The target is a CDC27 family protein from Campylobacter fetus, possibly a single domain of it.

Target sequence: MIIKYAILLAEEFYKQNDYENAIKWAFTINSIDENEVKGWVIFAKAKYKIGKKEDALTVLNALQEKNISASIEELIEQIKKETL

Starting nanobody, numbered sequentially along the chain: EVQLVESGGGVVQPGGSLRLSCVASRIISRPPFIAWYRQTPGNQRDWLATIMFGGLTYYADSVKGRFTVSRDNAKNTVYLQMNSLRPEDTALYYCRDMYLDYWGQGTLVTVSS

A model of the two together, with the target as the first chain:
Amino acid sequence: MIIKYAILLAEEFYKQNDYENAIKWAFTINSIDENEVKGWVIFAKAKYKIGKKEDALTVLNALQEKNISASIEELIEQIKKETL
Amino acid sequence: EVQLVESGGGVVQPGGSLRLSCVASRIISRPPFIAWYRQTPGNQRDWLATIMFGGLTYYADSVKGRFTVSRDNAKNTVYLQMNSLRPEDTALYYCRDMYLDYWGQGTLVTVSS
């Protein structure tokens, strides 16, 4: 129940370009469920948006090594090409 | 104020092992999200390994299979186990809090015969 609200908050802060709060709530997501991909994805995207490209790629590559995902692979390519 | 402190550096022969520690100056209520870097004179810091909450890890190709990152959440400590050390592993080693962007002061590792 609580994790649903953390996801919604993280997504909303990201949409509003409030990347600091998006990162904070993404950490909250993964503090509740360490395997929740949405938390790691929002964290990586927000880190990229604040100029931490390598931090973002480190997280996404770690996720991709655990589970191959077309959506994560596309996000990695967008960040590498700086088209996100 | 939270600070990161690395320890465990020293001088070892090629093929040797060392375990580095990264500890916060006080206990933090959130899981550690720590990366290890190393730096040689005149060069930028090179990323080596990251550990996220849940123990998810990722390694640079140059150290994969030789280095292992782990953590002890009760002690708020992250370890870097370095095996099969080579002269090119000689560097100043840093840990970094990936959420807060804090760096430790570094611990020196020298691999020399």

All structures and binding outcomes here come from computed models of the complex, not from measurements.

## Candidate 1

Y58Q and D101G are predicted to make binding much weaker than in the starting design, the first reference. In that design, binder Y58 in CDR2 lies against target N61, A62 and E65, while D101 in CDR3 forms a salt bridge with target K52. Losing the ring or the charge could be costly, but the candidate has no reliable pose to show which matters.

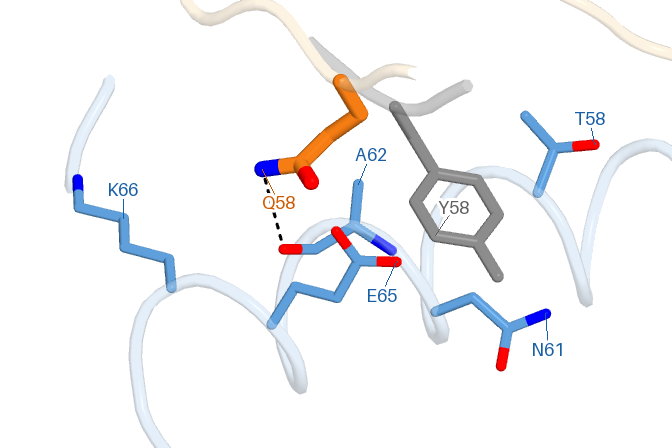
Y58Q near target T58, N61, A62 and E65, with the old side chain gray, the new one orange and target residues blue. The close-ups each come from a single predicted structure, whose polar contacts are dashed; the text goes by what most predictions agree on, which may be fewer bonds.

## Candidate 2

With F53W, L56M, Y58M and Y99F, predicted affinity is far lower. The three CDR2 residues originally cover the target from F27 and W40 across to A62 and K66, and binder Y99 meets target I23, F27 and F43. The replacements are all hydrophobic, yet the model cannot place the binder with confidence.

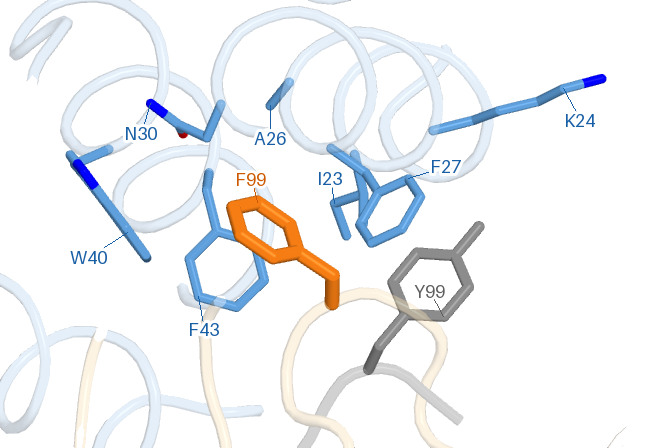
Y99F near target I23, F27, W40 and F43.

## Candidate 3

The combination of F33L, M52T, F53V and G54P ranks far lower. Binder F33 (in CDR1), M52 and F53 all touch target W40 in the reference, and the G54 backbone hydrogen-bonds to target E34. Shrinking those side chains while proline stiffens the turn may be too disruptive, though no dependable pose emerges.

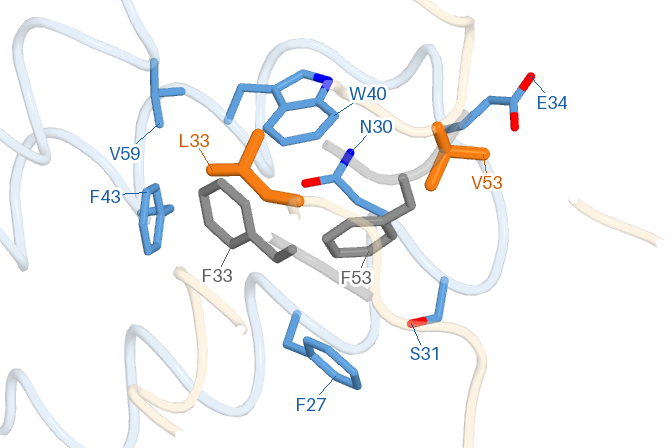
F53V and F33L near target F27, E34, W40 and F43.

## Candidate 4

R30K, T50P, T57V and Y99D are computed to be strongly unfavorable, and the pose is uncertain. Binder R30 and T57 only graze the target in the reference, whereas T50 rests on target T58 and Y99 on a hydrophobic patch. Proline in a strand and a carboxylate facing target F27 and F43 are both plausible liabilities.

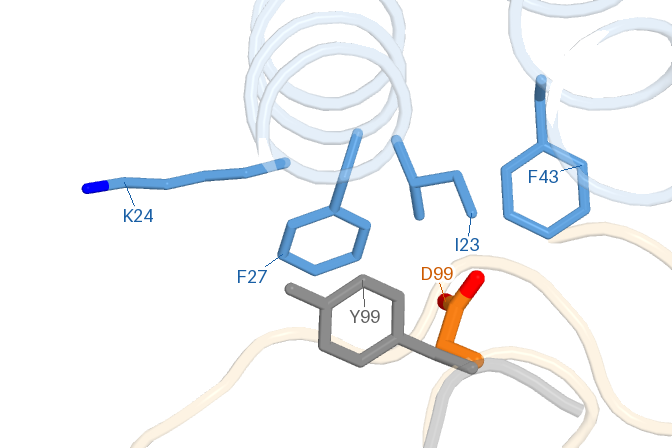
Y99D near target I23, F27 and F43.

## Candidate 5

F53R is predicted to bind more tightly and becomes the reference. The phenylalanine touches target F27, N30, E34 and W40. Arginine keeps contact with F27 and W40 and adds a hydrogen bond to target S31, although the binder's G54 loses its bond to E34. A long side chain with a polar tip probably suits this boundary between aromatic and polar surface.

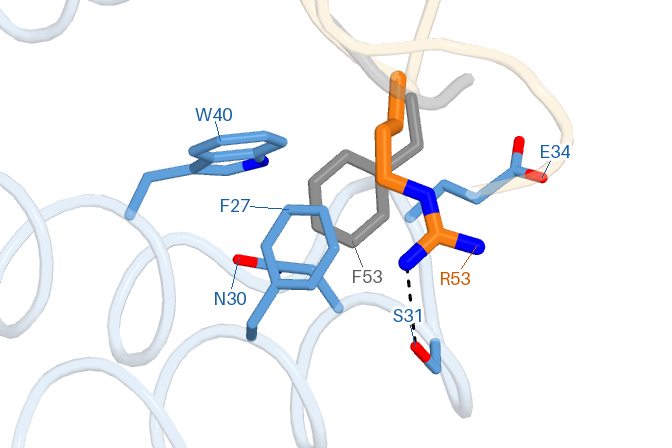
F53R near target F27, N30, S31, E34 and W40.

## Candidate 6

The modelled interaction gets much weaker with S29L, R53P, G54S and Y58F. In the reference, binder S29 touches target F27, G54 skims E34, and Y58 lies along the helix from target T58 to E65. Proline cannot supply the R53 hydrogen bond and may distort CDR2, but without a trustworthy pose the cause stays open.

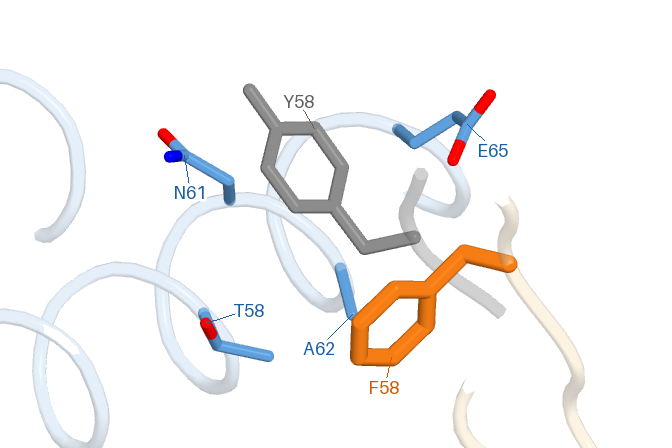
Y58F near target T58, N61, A62 and E65.

## Candidate 7

Y58A with M98P ranks far lower and yields no convincing pose. Alanine removes the ring that lies against target N61 and A62. Binder M98 touches target D55 and hydrogen-bonds to K47 through its backbone, an arrangement that proline's rigidity could upset.

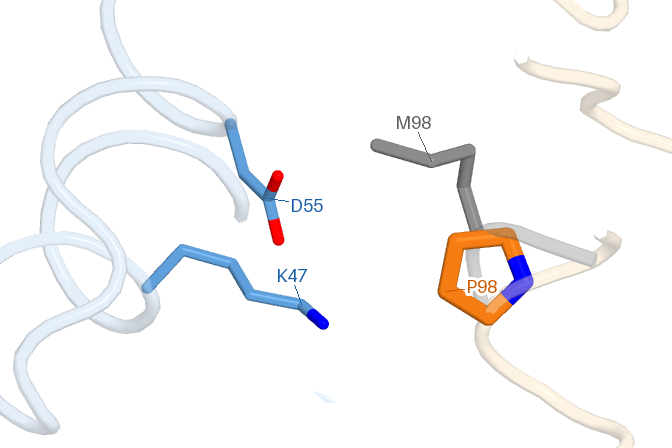
M98P near target K47 and D55, with the variant laid onto the earlier design's pose.

## Candidate 8

Predicted affinity falls sharply with F33W and T57I. Binder F33 is already surrounded by target F27, W40, F43 and V59, while T57 only brushes A62 and E65. Tryptophan may overcrowd the first site, though the pose is too uncertain to confirm it.

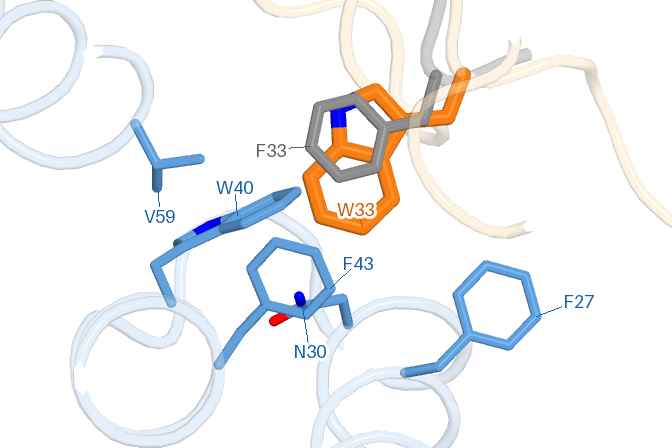
F33W near target F27, W40, F43 and V59.

## Candidate 9

S29G, F33D, M52F and Y58W together are predicted to bind much more weakly. They remove the serine touching target F27, put a charge into the hydrophobic site around binder position 33, and add bulk against target V59, L63 and A62. No reliable pose is found, so these effects cannot be separated.

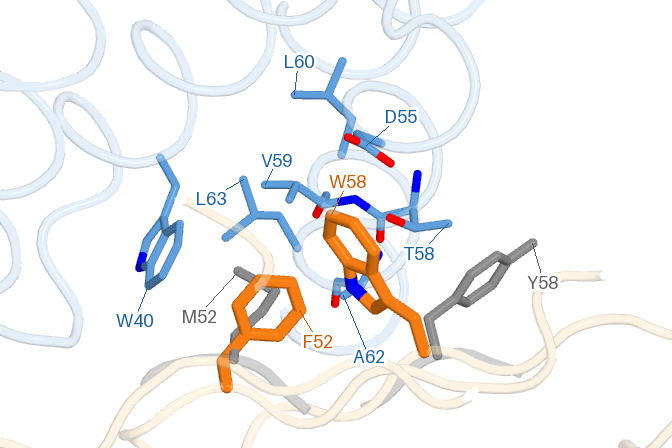
Y58W and M52F near target W40, T58, V59, A62 and L63, with the variant laid onto the earlier design's pose.

## Candidate 10

With F33A and M52L, the modelled interaction gets stronger, and this candidate becomes the reference. A33 keeps only target V59 from the phenylalanine's contacts. L52 retains target W40 and L63 and trades V59 for A62. CDR1 contacts also rearrange: binder I28 and P32 now meet target F27, while S29 and R53 leave it. Removing the ring may let the loop settle closer, but neither mutation is tested alone.

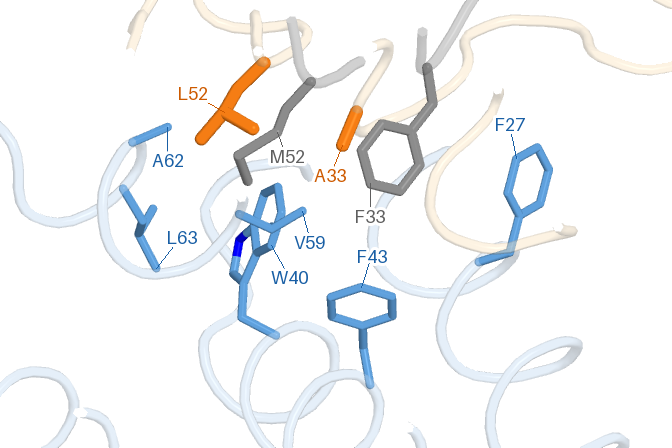
M52L and F33A near target F27, W40, F43, V59, A62 and L63.

## Candidate 11

M98L and L100R lower the predicted affinity. L98 preserves the backbone bond to target K47 but loses methionine's contacts with D55 and V59. R100 stays on target F27 and gives up K24. Binder T50 gains a hydrogen bond to target T58, while R53 loses one to the S31 backbone. Branched leucine may fit less well than flexible methionine.

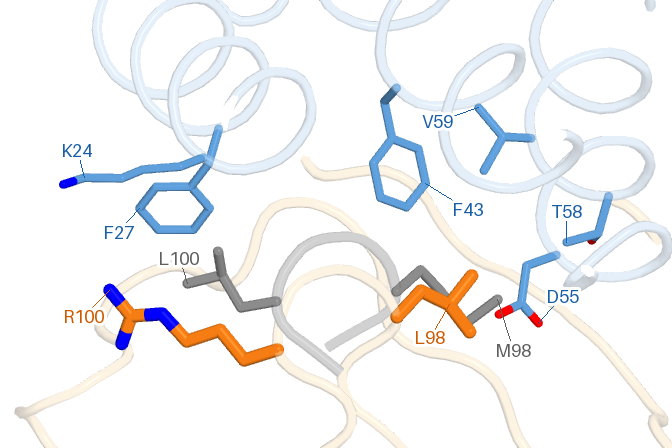
M98L and L100R near target K24, F27, D55 and V59.

## Candidate 12

L56S, Y58S, Y99F and L100R are computed to be favorable, and all are carried into the new reference. S56 gives up leucine's contact with target L63. S58 still touches target N61 and A62 and adds a hydrogen bond to the backbone of target T58. F99 loses target I23 and the tyrosine's bond to N30 but keeps A26, F27, W40 and F43, and R100 remains on F27.

Binder R53 now hydrogen-bonds to target N30 in place of S31, and T50 bonds to target T58. These polar contacts may outweigh the lost bulk. Y99F and L100R each appear earlier in lower-ranked candidates, so those results cannot simply be blamed on them.

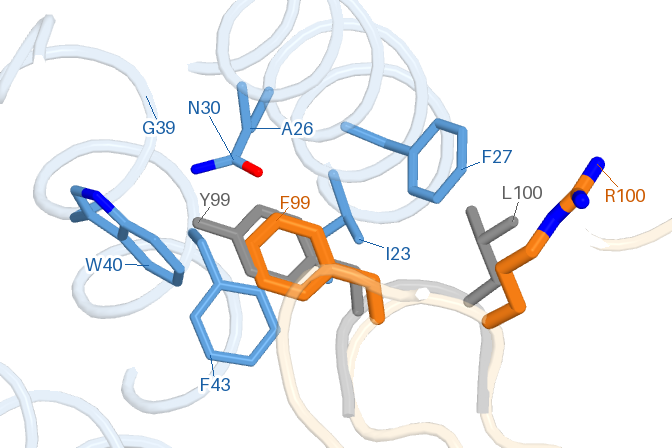
Y99F and L100R near target A26, F27, N30, W40 and F43.

## Candidate 13

R96H with F99Y is predicted to bind far more weakly. Binder R96 forms a salt bridge with target D55, despite the nearby positive charges of K47 and K52, whereas histidine makes no lasting contact. Y99 touches the same residues as F99, which makes the lost bridge the likelier cause.

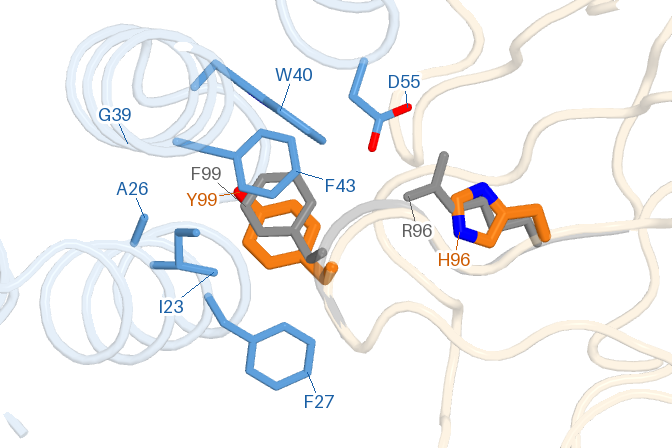
F99Y and R96H near target F27, W40, F43 and D55.

## Candidate 14

L52Y and S56D make the modelled interaction much weaker. Y52 keeps target W40 but leaves A62 and L63 for E34 and K66, and D56 gains a salt bridge to K66. The pose shifts, breaking the hydrogen bonds from binder T50 to target T58 and from R53 to target N30. Tyrosine may be too large for leucine's site, and the new bridge does not appear to compensate.

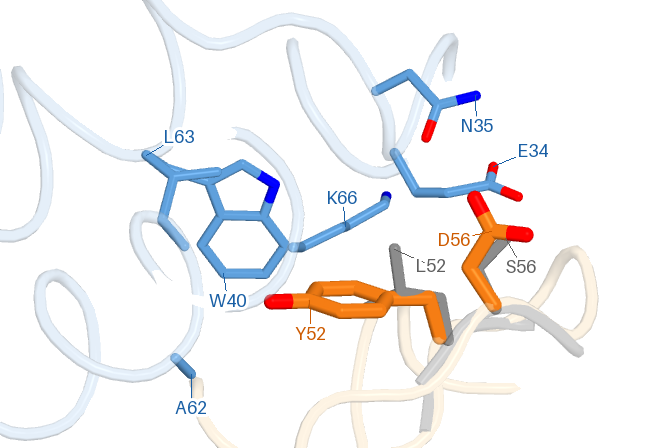
L52Y and S56D near target E34, W40, A62, L63 and K66, with the old binder laid onto the new pose.

## Candidate 15

F99L alone gives a far lower predicted affinity. Leucine reaches target F27 and F43 but loses A26 and W40. Binder P32 and R53 also sit less closely against target N30, and T50 loses its hydrogen bond. This patch seems to need the breadth of a flat ring as well as hydrophobicity.

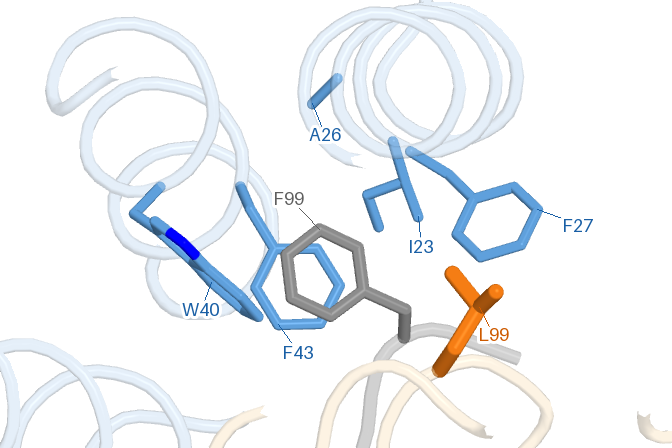
F99L near target A26, F27, W40 and F43.

## Candidate 16

The set L52V, R53T, S56H and F99M ranks far lower. V52 and M99 keep their predecessors' partners, and H56 picks up target K66 and I68. T53, however, touches only target E34 and forfeits arginine's bonds to N30. The bonds from binder T50 to target T58 and from M98 to target K47 also disappear, so weakened polar anchoring is a plausible explanation.

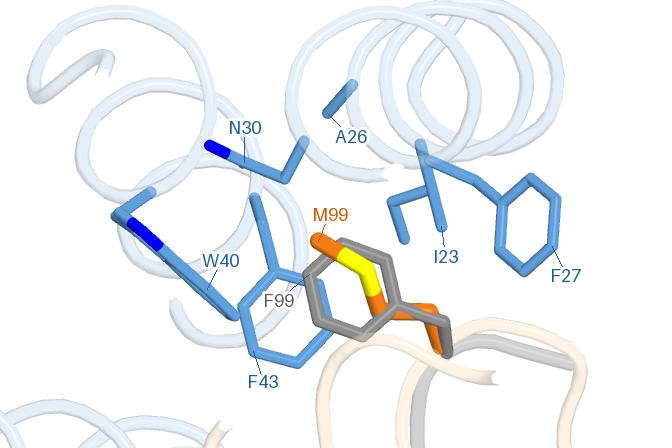
F99M near target A26, F27, W40 and F43.

## Candidate 17

R30K leaves predicted affinity essentially unchanged, and the reference stays. Neither side chain holds a steady contact with the target from this CDR1 position, and the charge is conserved.

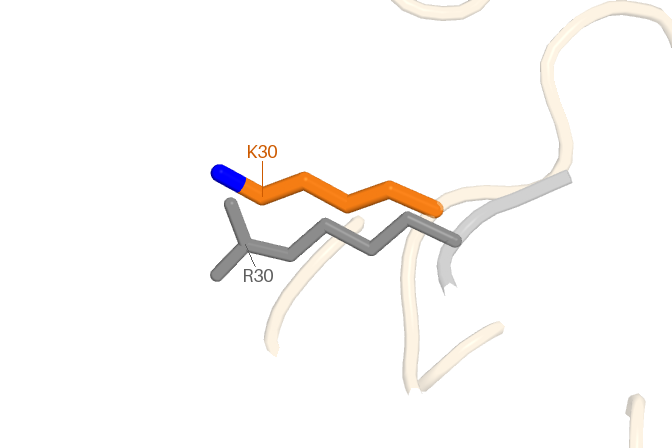
R30K, with no target residue close enough to be drawn.

## Candidate 18

S56P and R96Y are computed to be unfavorable. P56 rests on target A62 and K66, which serine only skims. Y96 replaces the salt bridge to target D55 with a hydrogen bond. Binder Y37 and W47 gain contacts with target E54, while P32 and R53 loosen against N30. The neutral bond may be only a partial substitute for the charge pair.

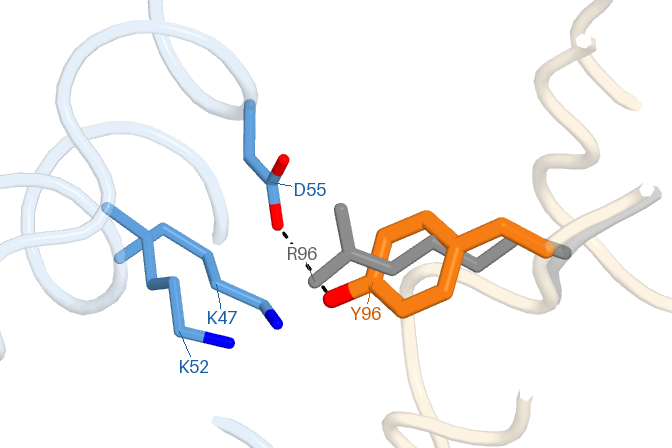
R96Y near target K47, K52 and D55.

## The resulting design

Candidate 12 is the best overall, carrying F33A, M52L, F53R, L56S, Y58S, Y99F and L100R. It has a confidently modelled interface and is predicted to bind much more tightly than the starting design.

Final sequence: EVQLVESGGGVVQPGGSLRLSCVASRIISRPPAIAWYRQTPGNQRDWLATILRGGSTSYADSVKGRFTVSRDNAKNTVYLQMNSLRPEDTALYYCRDMFRDYWGQGTLVTVSS

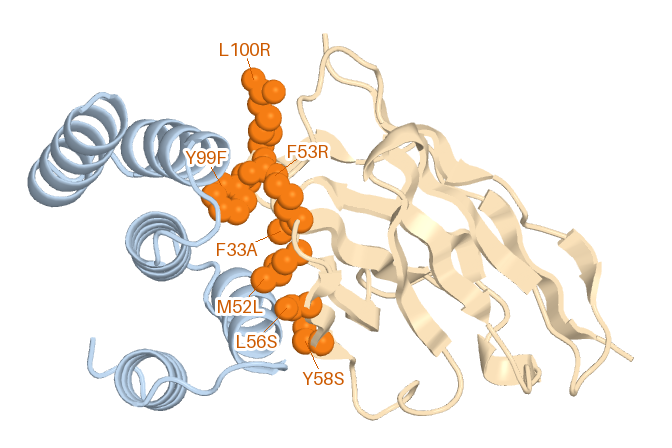
The final complex, with the target pale blue, the binder pale orange and side chains that differ from the start as orange spheres.

## What the predictions favor

The predictions favor an aromatic ring at binder position 99, against target A26, F27, W40 and F43. The clearest evidence is the large predicted loss when leucine alone replaces phenylalanine. Nearby, binder P32 and R100 help cover F27, and the favored pairing is a small residue at 33 with leucine at 52, which spans target W40, A62 and L63.

Around this core, the models favor polar anchors. Arginine at binder position 53, the only improvement isolated by a single mutation, bonds to target N30. Binder T50 and S58 bond to target T58, and T57 to E65. On the charged side, binder R96 pairs with target D55 and D101 with target K52, while M98 bonds to K47 through its backbone and covers V59.

The predictions argue against removing the charge at binder position 96, shortening 53, or placing bulky rings at 33 or 52. Every candidate that introduces a proline also ranks lower. These cautions rest on combined mutations, so they are less certain than the single-mutation results.